# A nanobody against a PTS EIIA type-4 domain

The target was a PTS EIIA type-4 domain-containing protein from Calditrichota.

Target sequence: MMRLGVVICHGKLAFELLHTVERLMGRFENLLAFSNDGVAPQTLFEQVVEAIRSRKATELLILVDLRGGNCWRIGKMLEREFEKAHVVSGVNVPMVISFITKQEHLAFEELSRTVEQDGHRGILLE

Starting nanobody, numbered sequentially rather than by an antibody scheme: QVQLVESGGGLVQAGGSLRLSCAASGSTLRIYNVGWYRQAPGKQRDFLAVIKVDGSTNYADSVKGRFTISRDNAKNTAYLQMNSLKVEDTAVYYCAALAPIFDDPFYWGQGTQVTVSS

The predicted pose of the binder on its target:
């Protein structure tokens, strides 16, 4: 598979985001969830790298919770490890859905921008 | 790349029925909401119907009761059953795929002409 969405969050957030989307749209092999809970940062980084390499992915959209936080730092380390990787913080359900539905149409740079834009578009004051 | 191809258009007499098909390739249609739209000459493209990933549907008032949207995920195809056709239903009909939770189409088909004669 060419592209991965990699969700890395504190606590159970990444798993629950994927679970919510999976109930709606089914499971996707190119969406992965990780938590820093109970895992040293270097160990988490190595686990994520192994998961990426075992799937032979070349383009990584890394979705994290807190900008500047520990998961974000793992994301920045992954950007240095892989040639085509981008980190987007503030992950939400619209971003995950955007990745799933648009990844096969868009070039990677446009996909990354579109997922970030759709994260904003999915937040409406009603 | 996701491609959508409409078929089933043609010439039909007023009061008649027609079934349009929207076949998808390059990705599975089941992960999208699927919409039908139409455009008469000189007019904007109008929303007609949508079927969501959970199977729920919404219709424009102008076609409610006459048109039925459906999907067959196993065949990667969506349908628009059009009954009690009127001359004003004459248009090019487009299917579209939408990310769930958004109401703007992301993928469009090429369109199929429907002409309703009196």

All structures and outcomes below were predicted by computation, and none was measured in an experiment.

## The aromatic residues of CDR1 and CDR3 and their neighbours

The first candidate combined Y32A in CDR1 with F102Y in CDR3, and was predicted to bind far worse than the starting design. The binder's Tyr32 had rested against target Thr101 and hydrogen-bonded to its backbone, while binder Phe102 had lain against target Asp118 and Arg121. The edited binder could not be placed reliably. Losing the Tyr32 ring and hydroxyl was a plausible cause, but so was adding a hydroxyl at position 102. The starting nanobody remained the working design.

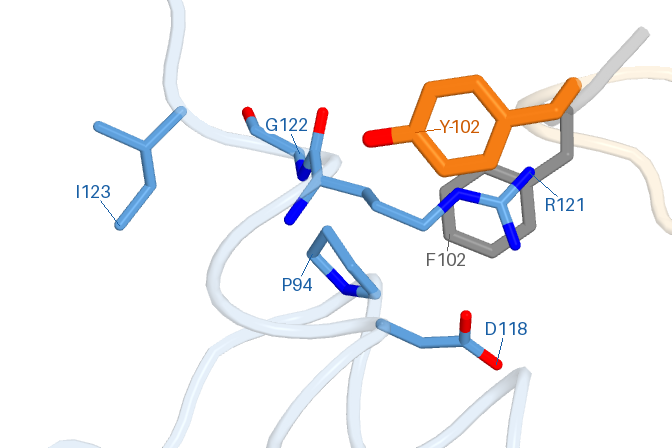
F102Y, with the old side chain in gray, the new one in orange, and target Pro94, Asp118, Arg121, Gly122 and Ile123 in blue. These views use one predicted model apiece and draw its polar contacts as dashes; a bond that most other predictions lack is treated as absent in the text.

When L98G and F102W were introduced into CDR3, the predicted complex was about as tight as before. Binder position 98 had no stable contact with the target as either leucine or glycine. Trp102 kept the contacts with target Asp118 and Arg121, and its larger ring also reached Gly122. The extra reach brought no net gain, and neither edit was kept.

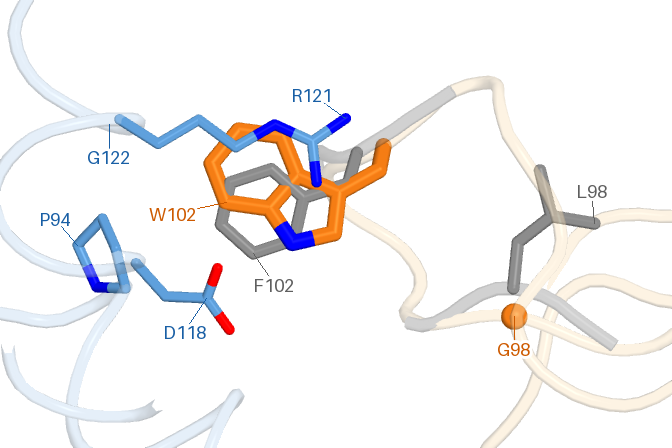
F102W and L98G, with target Pro94, Asp118, Arg121 and Gly122.

With Y107Q in CDR3, the binder's modelled hold stayed about the same. Tyr107 had hydrogen-bonded to the backbone of target Thr101 and leaned on target His105, whereas glutamine made no lasting contact. The binder shifted, losing some interactions, including the hydrogen bond from its Arg30 to the backbone of target Met25. It gained others: its Tyr32 bonded to the backbone of target Leu24, and its Ala99 and Phe102 met target Met25 and Pro94, respectively. These changes may have cancelled out. The edit was not carried forward.

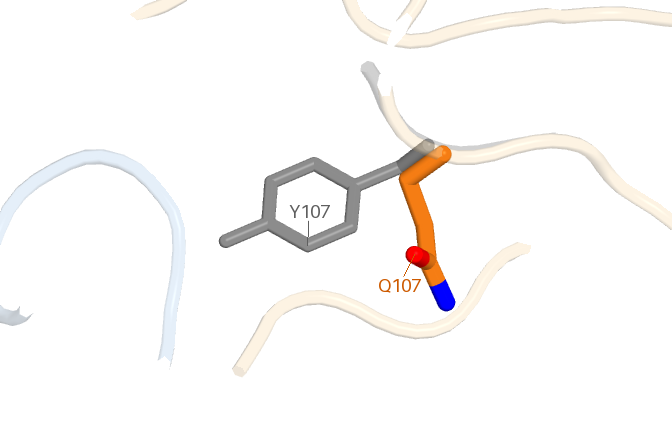
Y107Q, with the old binder laid onto the new pose and no target residue close enough to be drawn.

The binder bearing P100F and F106H, both in CDR3, was predicted to stick far less well than the working design. Its Pro100 had sat against target Met25 and Ile97, and its Phe106 against target Lys102, His105 and Leu106. No dependable binding arrangement emerged afterwards. One edit replaced a compact, loop-stiffening residue with a bulky one, and the other made a hydrophobic ring smaller and more polar. Either could have been responsible, and both were dropped.

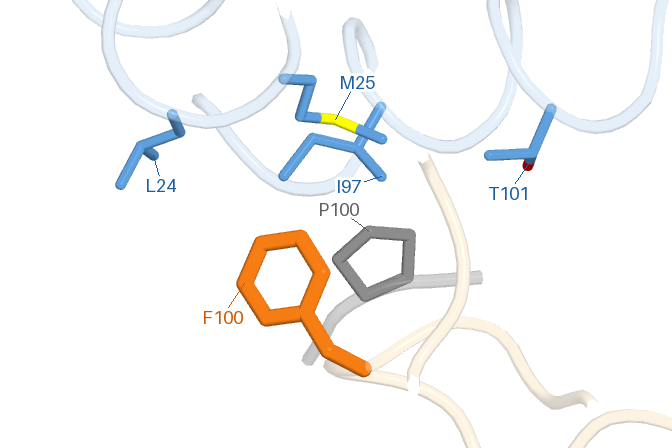
P100F, with target Leu24, Met25, Ile97 and Thr101.

When F102W was introduced alone, the computed complex was far weaker. Phenylalanine had covered target Asp118 and Arg121, but the tryptophan variant had no trustworthy position on the target and was discarded. The same edit had been tolerated beside L98G, so a flexible glycine may have helped the loop accommodate the larger ring, although the contacts did not establish this.

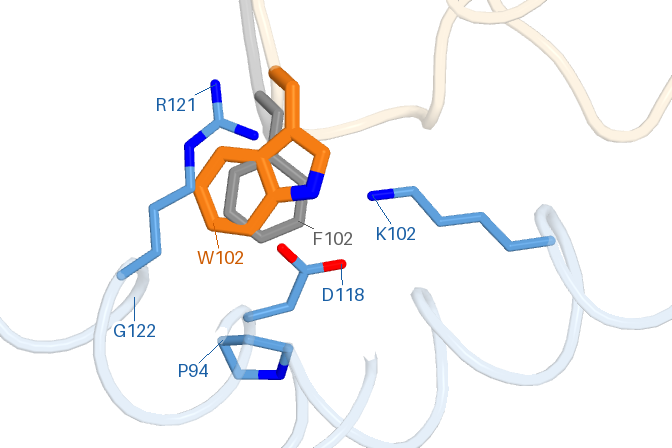
F102W, with target Pro94, Lys102, Asp118, Arg121 and Gly122.

## The charged side chains

With R30E in CDR1 and F102R in CDR3, the binder's predicted hold loosened greatly. Its Arg30 had hydrogen-bonded to the backbone of target Met25, and its Phe102 had contacted target Asp118 and Arg121. The new arrangement was too uncertain to read. Glutamate cannot donate a hydrogen bond as arginine does, and an arginine at position 102 might have been repelled by target Arg121 despite the nearby aspartate. The two effects could not be separated, and the pair was rejected.

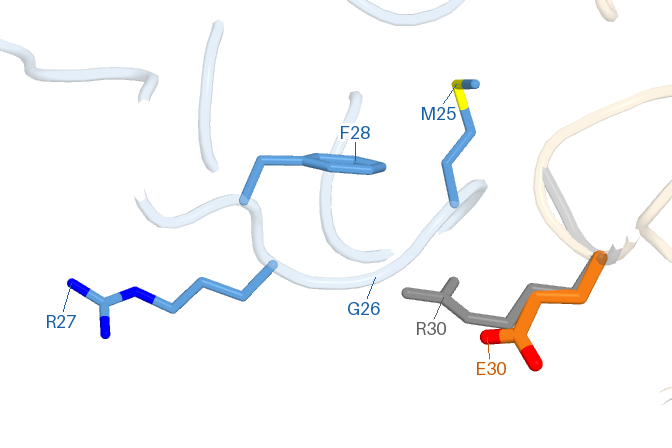
R30E, laid onto the earlier design's pose, with target Met25, Gly26, Arg27 and Phe28.

The candidate bearing D104Y in CDR3 was expected to bind far worse than the working design. The binder's Asp104 had formed a salt bridge with target Arg121, and with tyrosine there the binder found no convincing placement. A bulky, neutral ring cannot supply that charge pairing, which suggested that the salt bridge helped anchor the loop. Asp104 stayed.

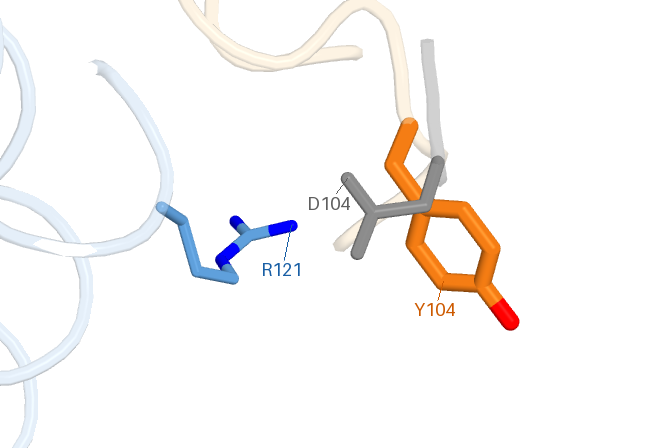
D104Y, laid onto the earlier design's pose, with target Arg121.

## The hydrophobic patch around target Met25

When P100L was introduced, the modelled complex was much weaker. The binder's proline had fitted against target Met25 and Ile97, while the leucine variant could not be positioned with confidence. Hydrophobicity alone was evidently not enough. Together with the earlier candidate containing P100F, this suggested a need for proline's compact shape or its restraint on the backbone. Proline was retained.

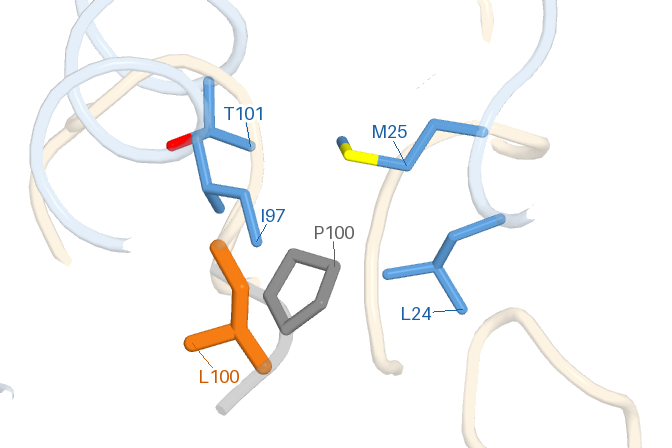
P100L, laid onto the earlier design's pose, with target Leu24, Met25, Ile97 and Thr101.

With I31L in CDR1, the predicted grip weakened sharply. The binder's Ile31 had nestled against target Met25 and Phe28, and no reliable contacts could be assigned after the edit. Leucine is about as large and as hydrophobic as isoleucine but branches farther from the backbone. Shape may therefore have mattered, though the contacts did not explain so large a loss. The working design was unchanged.

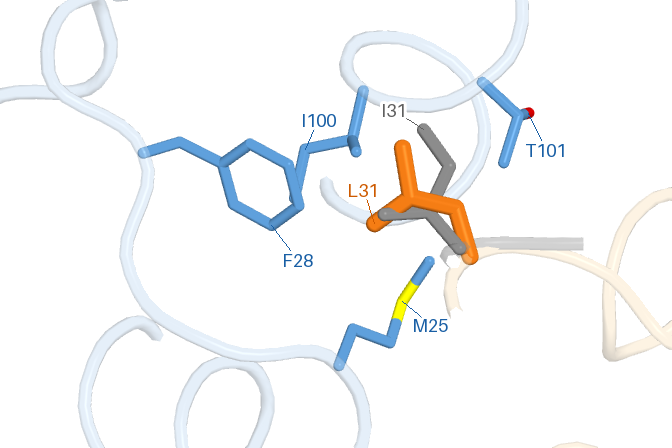
I31L, with target Met25, Phe28, Ile100 and Thr101.

## CDR3 beside target His105 and Arg121

The binder bearing Y107W was predicted to stick to the target better than the working design. Tryptophan gave up the tyrosine's hydrogen bond to the backbone of target Thr101 but stayed against target His105. That histidine also gained a contact with binder Val2 and a hydrogen bond with binder Tyr32, while binder Phe102 reached target Gly122. The binder's Gln1, Pro100 and Phe106 lost touch with target His105, Ile97 and Leu106, respectively.

The broader ring may have settled the binder more favorably around the histidine. As with Y107Q, the hydrogen bond from position 107 appeared dispensable. This candidate became the working design.

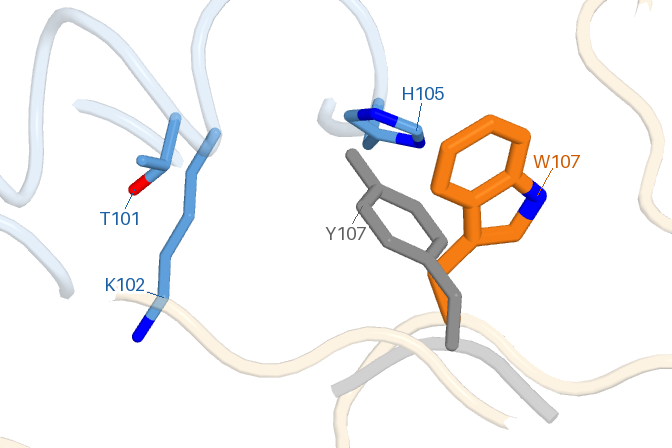
Y107W, with target Thr101, Lys102 and His105.

When R30K and F102W were added to it, the computed complex was far weaker. In this working design, Arg30 only grazed target Met25, while Phe102 lay across target Asp118, Arg121 and Gly122. The variant had no well-defined binding mode. Lysine preserved the charge but lacked arginine's reach and flat hydrogen-bonding group. Since F102W had already been damaging alone, however, the loss could not be pinned on lysine. Neither edit was kept.

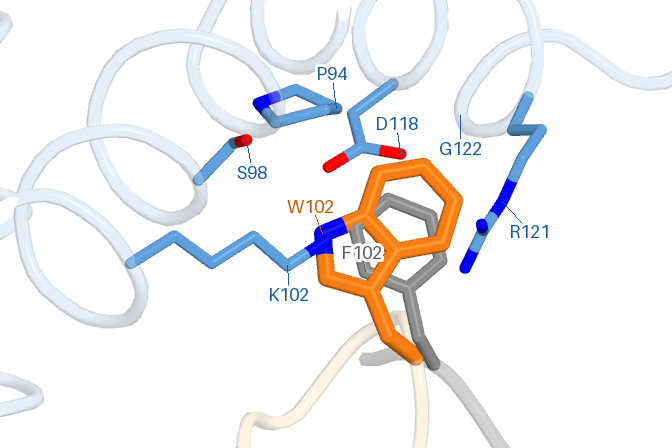
F102W, with target Pro94, Ser98, Lys102, Asp118, Arg121 and Gly122.

## CDR1 and CDR2 along target Leu24 to Phe28

With T28K in CDR1 and V53I in CDR2, the binder's predicted hold tightened. Its position 28 made no persistent target contact before or after. Its Val53 had only brushed target Leu24, whereas isoleucine, longer by one carbon, settled against it. Closing a small hydrophobic gap was the more visible explanation, but neither edit was tried alone, so the lysine may also have contributed. Both joined Y107W in the working design.

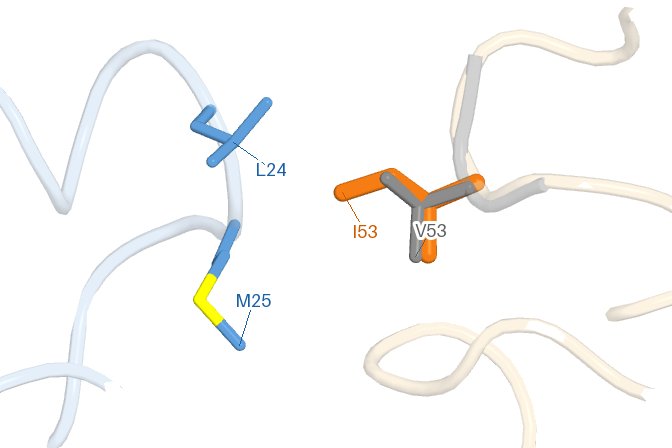
V53I, with target Leu24 and Met25.

The candidate bearing R30K and I31F was predicted to bind far worse than this new working design. Binder Arg30 had hydrogen-bonded to the backbone of target Met25, and binder Ile31 had touched target Phe28. Afterwards, the binder's placement was uncertain. Lysine may have missed the backbone, or phenylalanine may have crowded a site where even leucine had fared badly. Both edits were set aside.

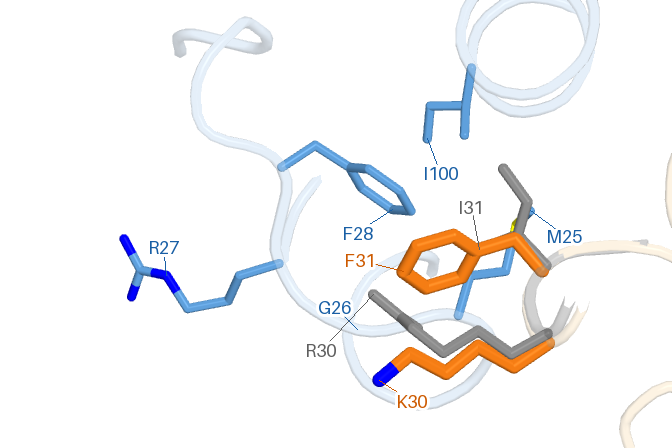
I31F and R30K, laid onto the earlier design's pose, with target Met25, Gly26, Arg27, Phe28 and Ile100.

## CDR3 across the target's helices

When F106Q was introduced, the modelled complex was far weaker. The binder's Phe106 had spanned target Thr101, Lys102 and His105, but glutamine reached only Lys102. Binder Val2 and Tyr32 lost their interactions with target His105, and binder Ser27 lost a hydrogen bond to target Glu104. New contacts from binder Arg30 and Ile31 did not make up the difference. The broad ring probably supported this whole side of the interface, and it was retained.

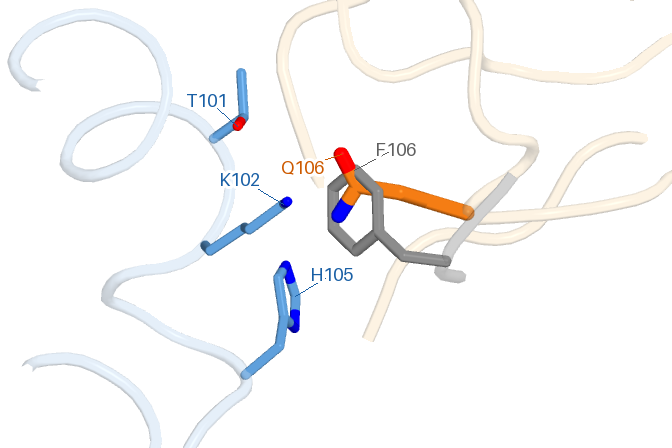
F106Q, with target Thr101, Lys102 and His105.

With I101V and F106K, the expected hold loosened greatly. Binder Ile101 had touched target Pro94 and Ile97, while the shorter valine kept only Ile97. Lys106 maintained none of the phenylalanine's contacts. Binder Val2 and Ser27 again lost their partners, and binder Tyr32 lost its bond to the backbone of target Thr101, although binder Arg30 and Ile31 gained contacts. The resemblance to F106Q pointed toward the missing ring without excluding a cost from valine. The pair was dropped.

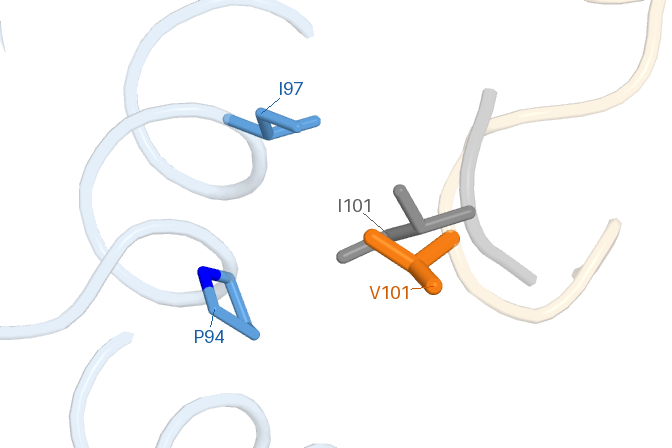
I101V, with target Pro94 and Ile97.

The binder bearing F102W, now on the background of T28K, V53I and Y107W, was predicted to stick about as well as the working design. Tryptophan kept the contacts with target Arg121 and Gly122 but lost Asp118, and was not adopted. Its effect seemed to depend on the surrounding sequence, yet no candidate containing it had been an improvement.

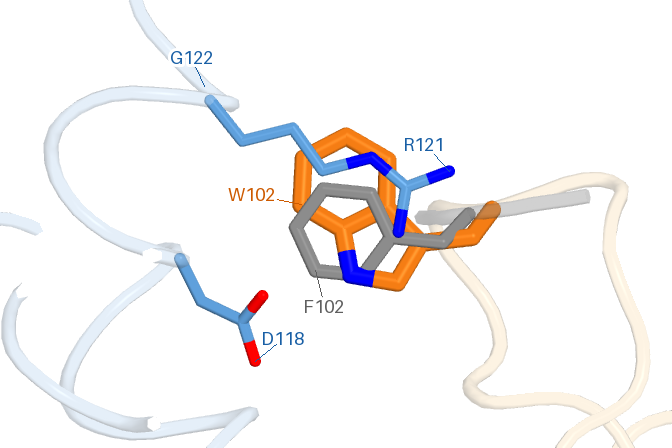
F102W, with target Asp118, Arg121 and Gly122.

## The whole interface

The best design carried T28K, V53I and Y107W. It was predicted to bind far better than the starting nanobody, with moderate confidence in the modelled interface.

Final sequence: QVQLVESGGGLVQAGGSLRLSCAASGSKLRIYNVGWYRQAPGKQRDFLAVIKIDGSTNYADSVKGRFTISRDNAKNTAYLQMNSLKVEDTAVYYCAALAPIFDDPFWWGQGTQVTVSS

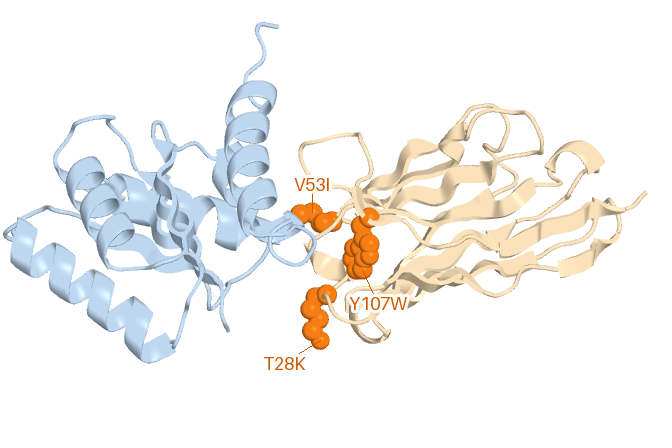
The whole final complex, with the target in pale blue, the binder in pale orange and the side chains that differ from the start as orange spheres.

The predictions favored closely fitted nonpolar side chains over the target's hydrophobic surface: binder Ile31 at target Phe28, Pro100 at target Met25 and Ile97, and Ile101 at target Pro94 and Ile97. Binder Ile53, introduced together with Lys28, extended this cover to target Leu24. They also favored aromatic rings, with binder Phe106 and Trp107 around target His105 and binder Phe102 beside target Arg121. The preferred polar anchors were an acidic Asp104 facing target Arg121 and, on the weaker evidence of paired edits, binder Arg30 and Tyr32 bonding to the target's backbone.

The predictions argued against polar replacements for binder Phe106, larger residues in place of Pro100, reshaping Ile31 and exchanging Asp104 for a neutral ring, and they gave no reason to enlarge Phe102. They favored keeping those binder residues while modestly extending existing hydrophobic and aromatic contacts at target Leu24 and His105.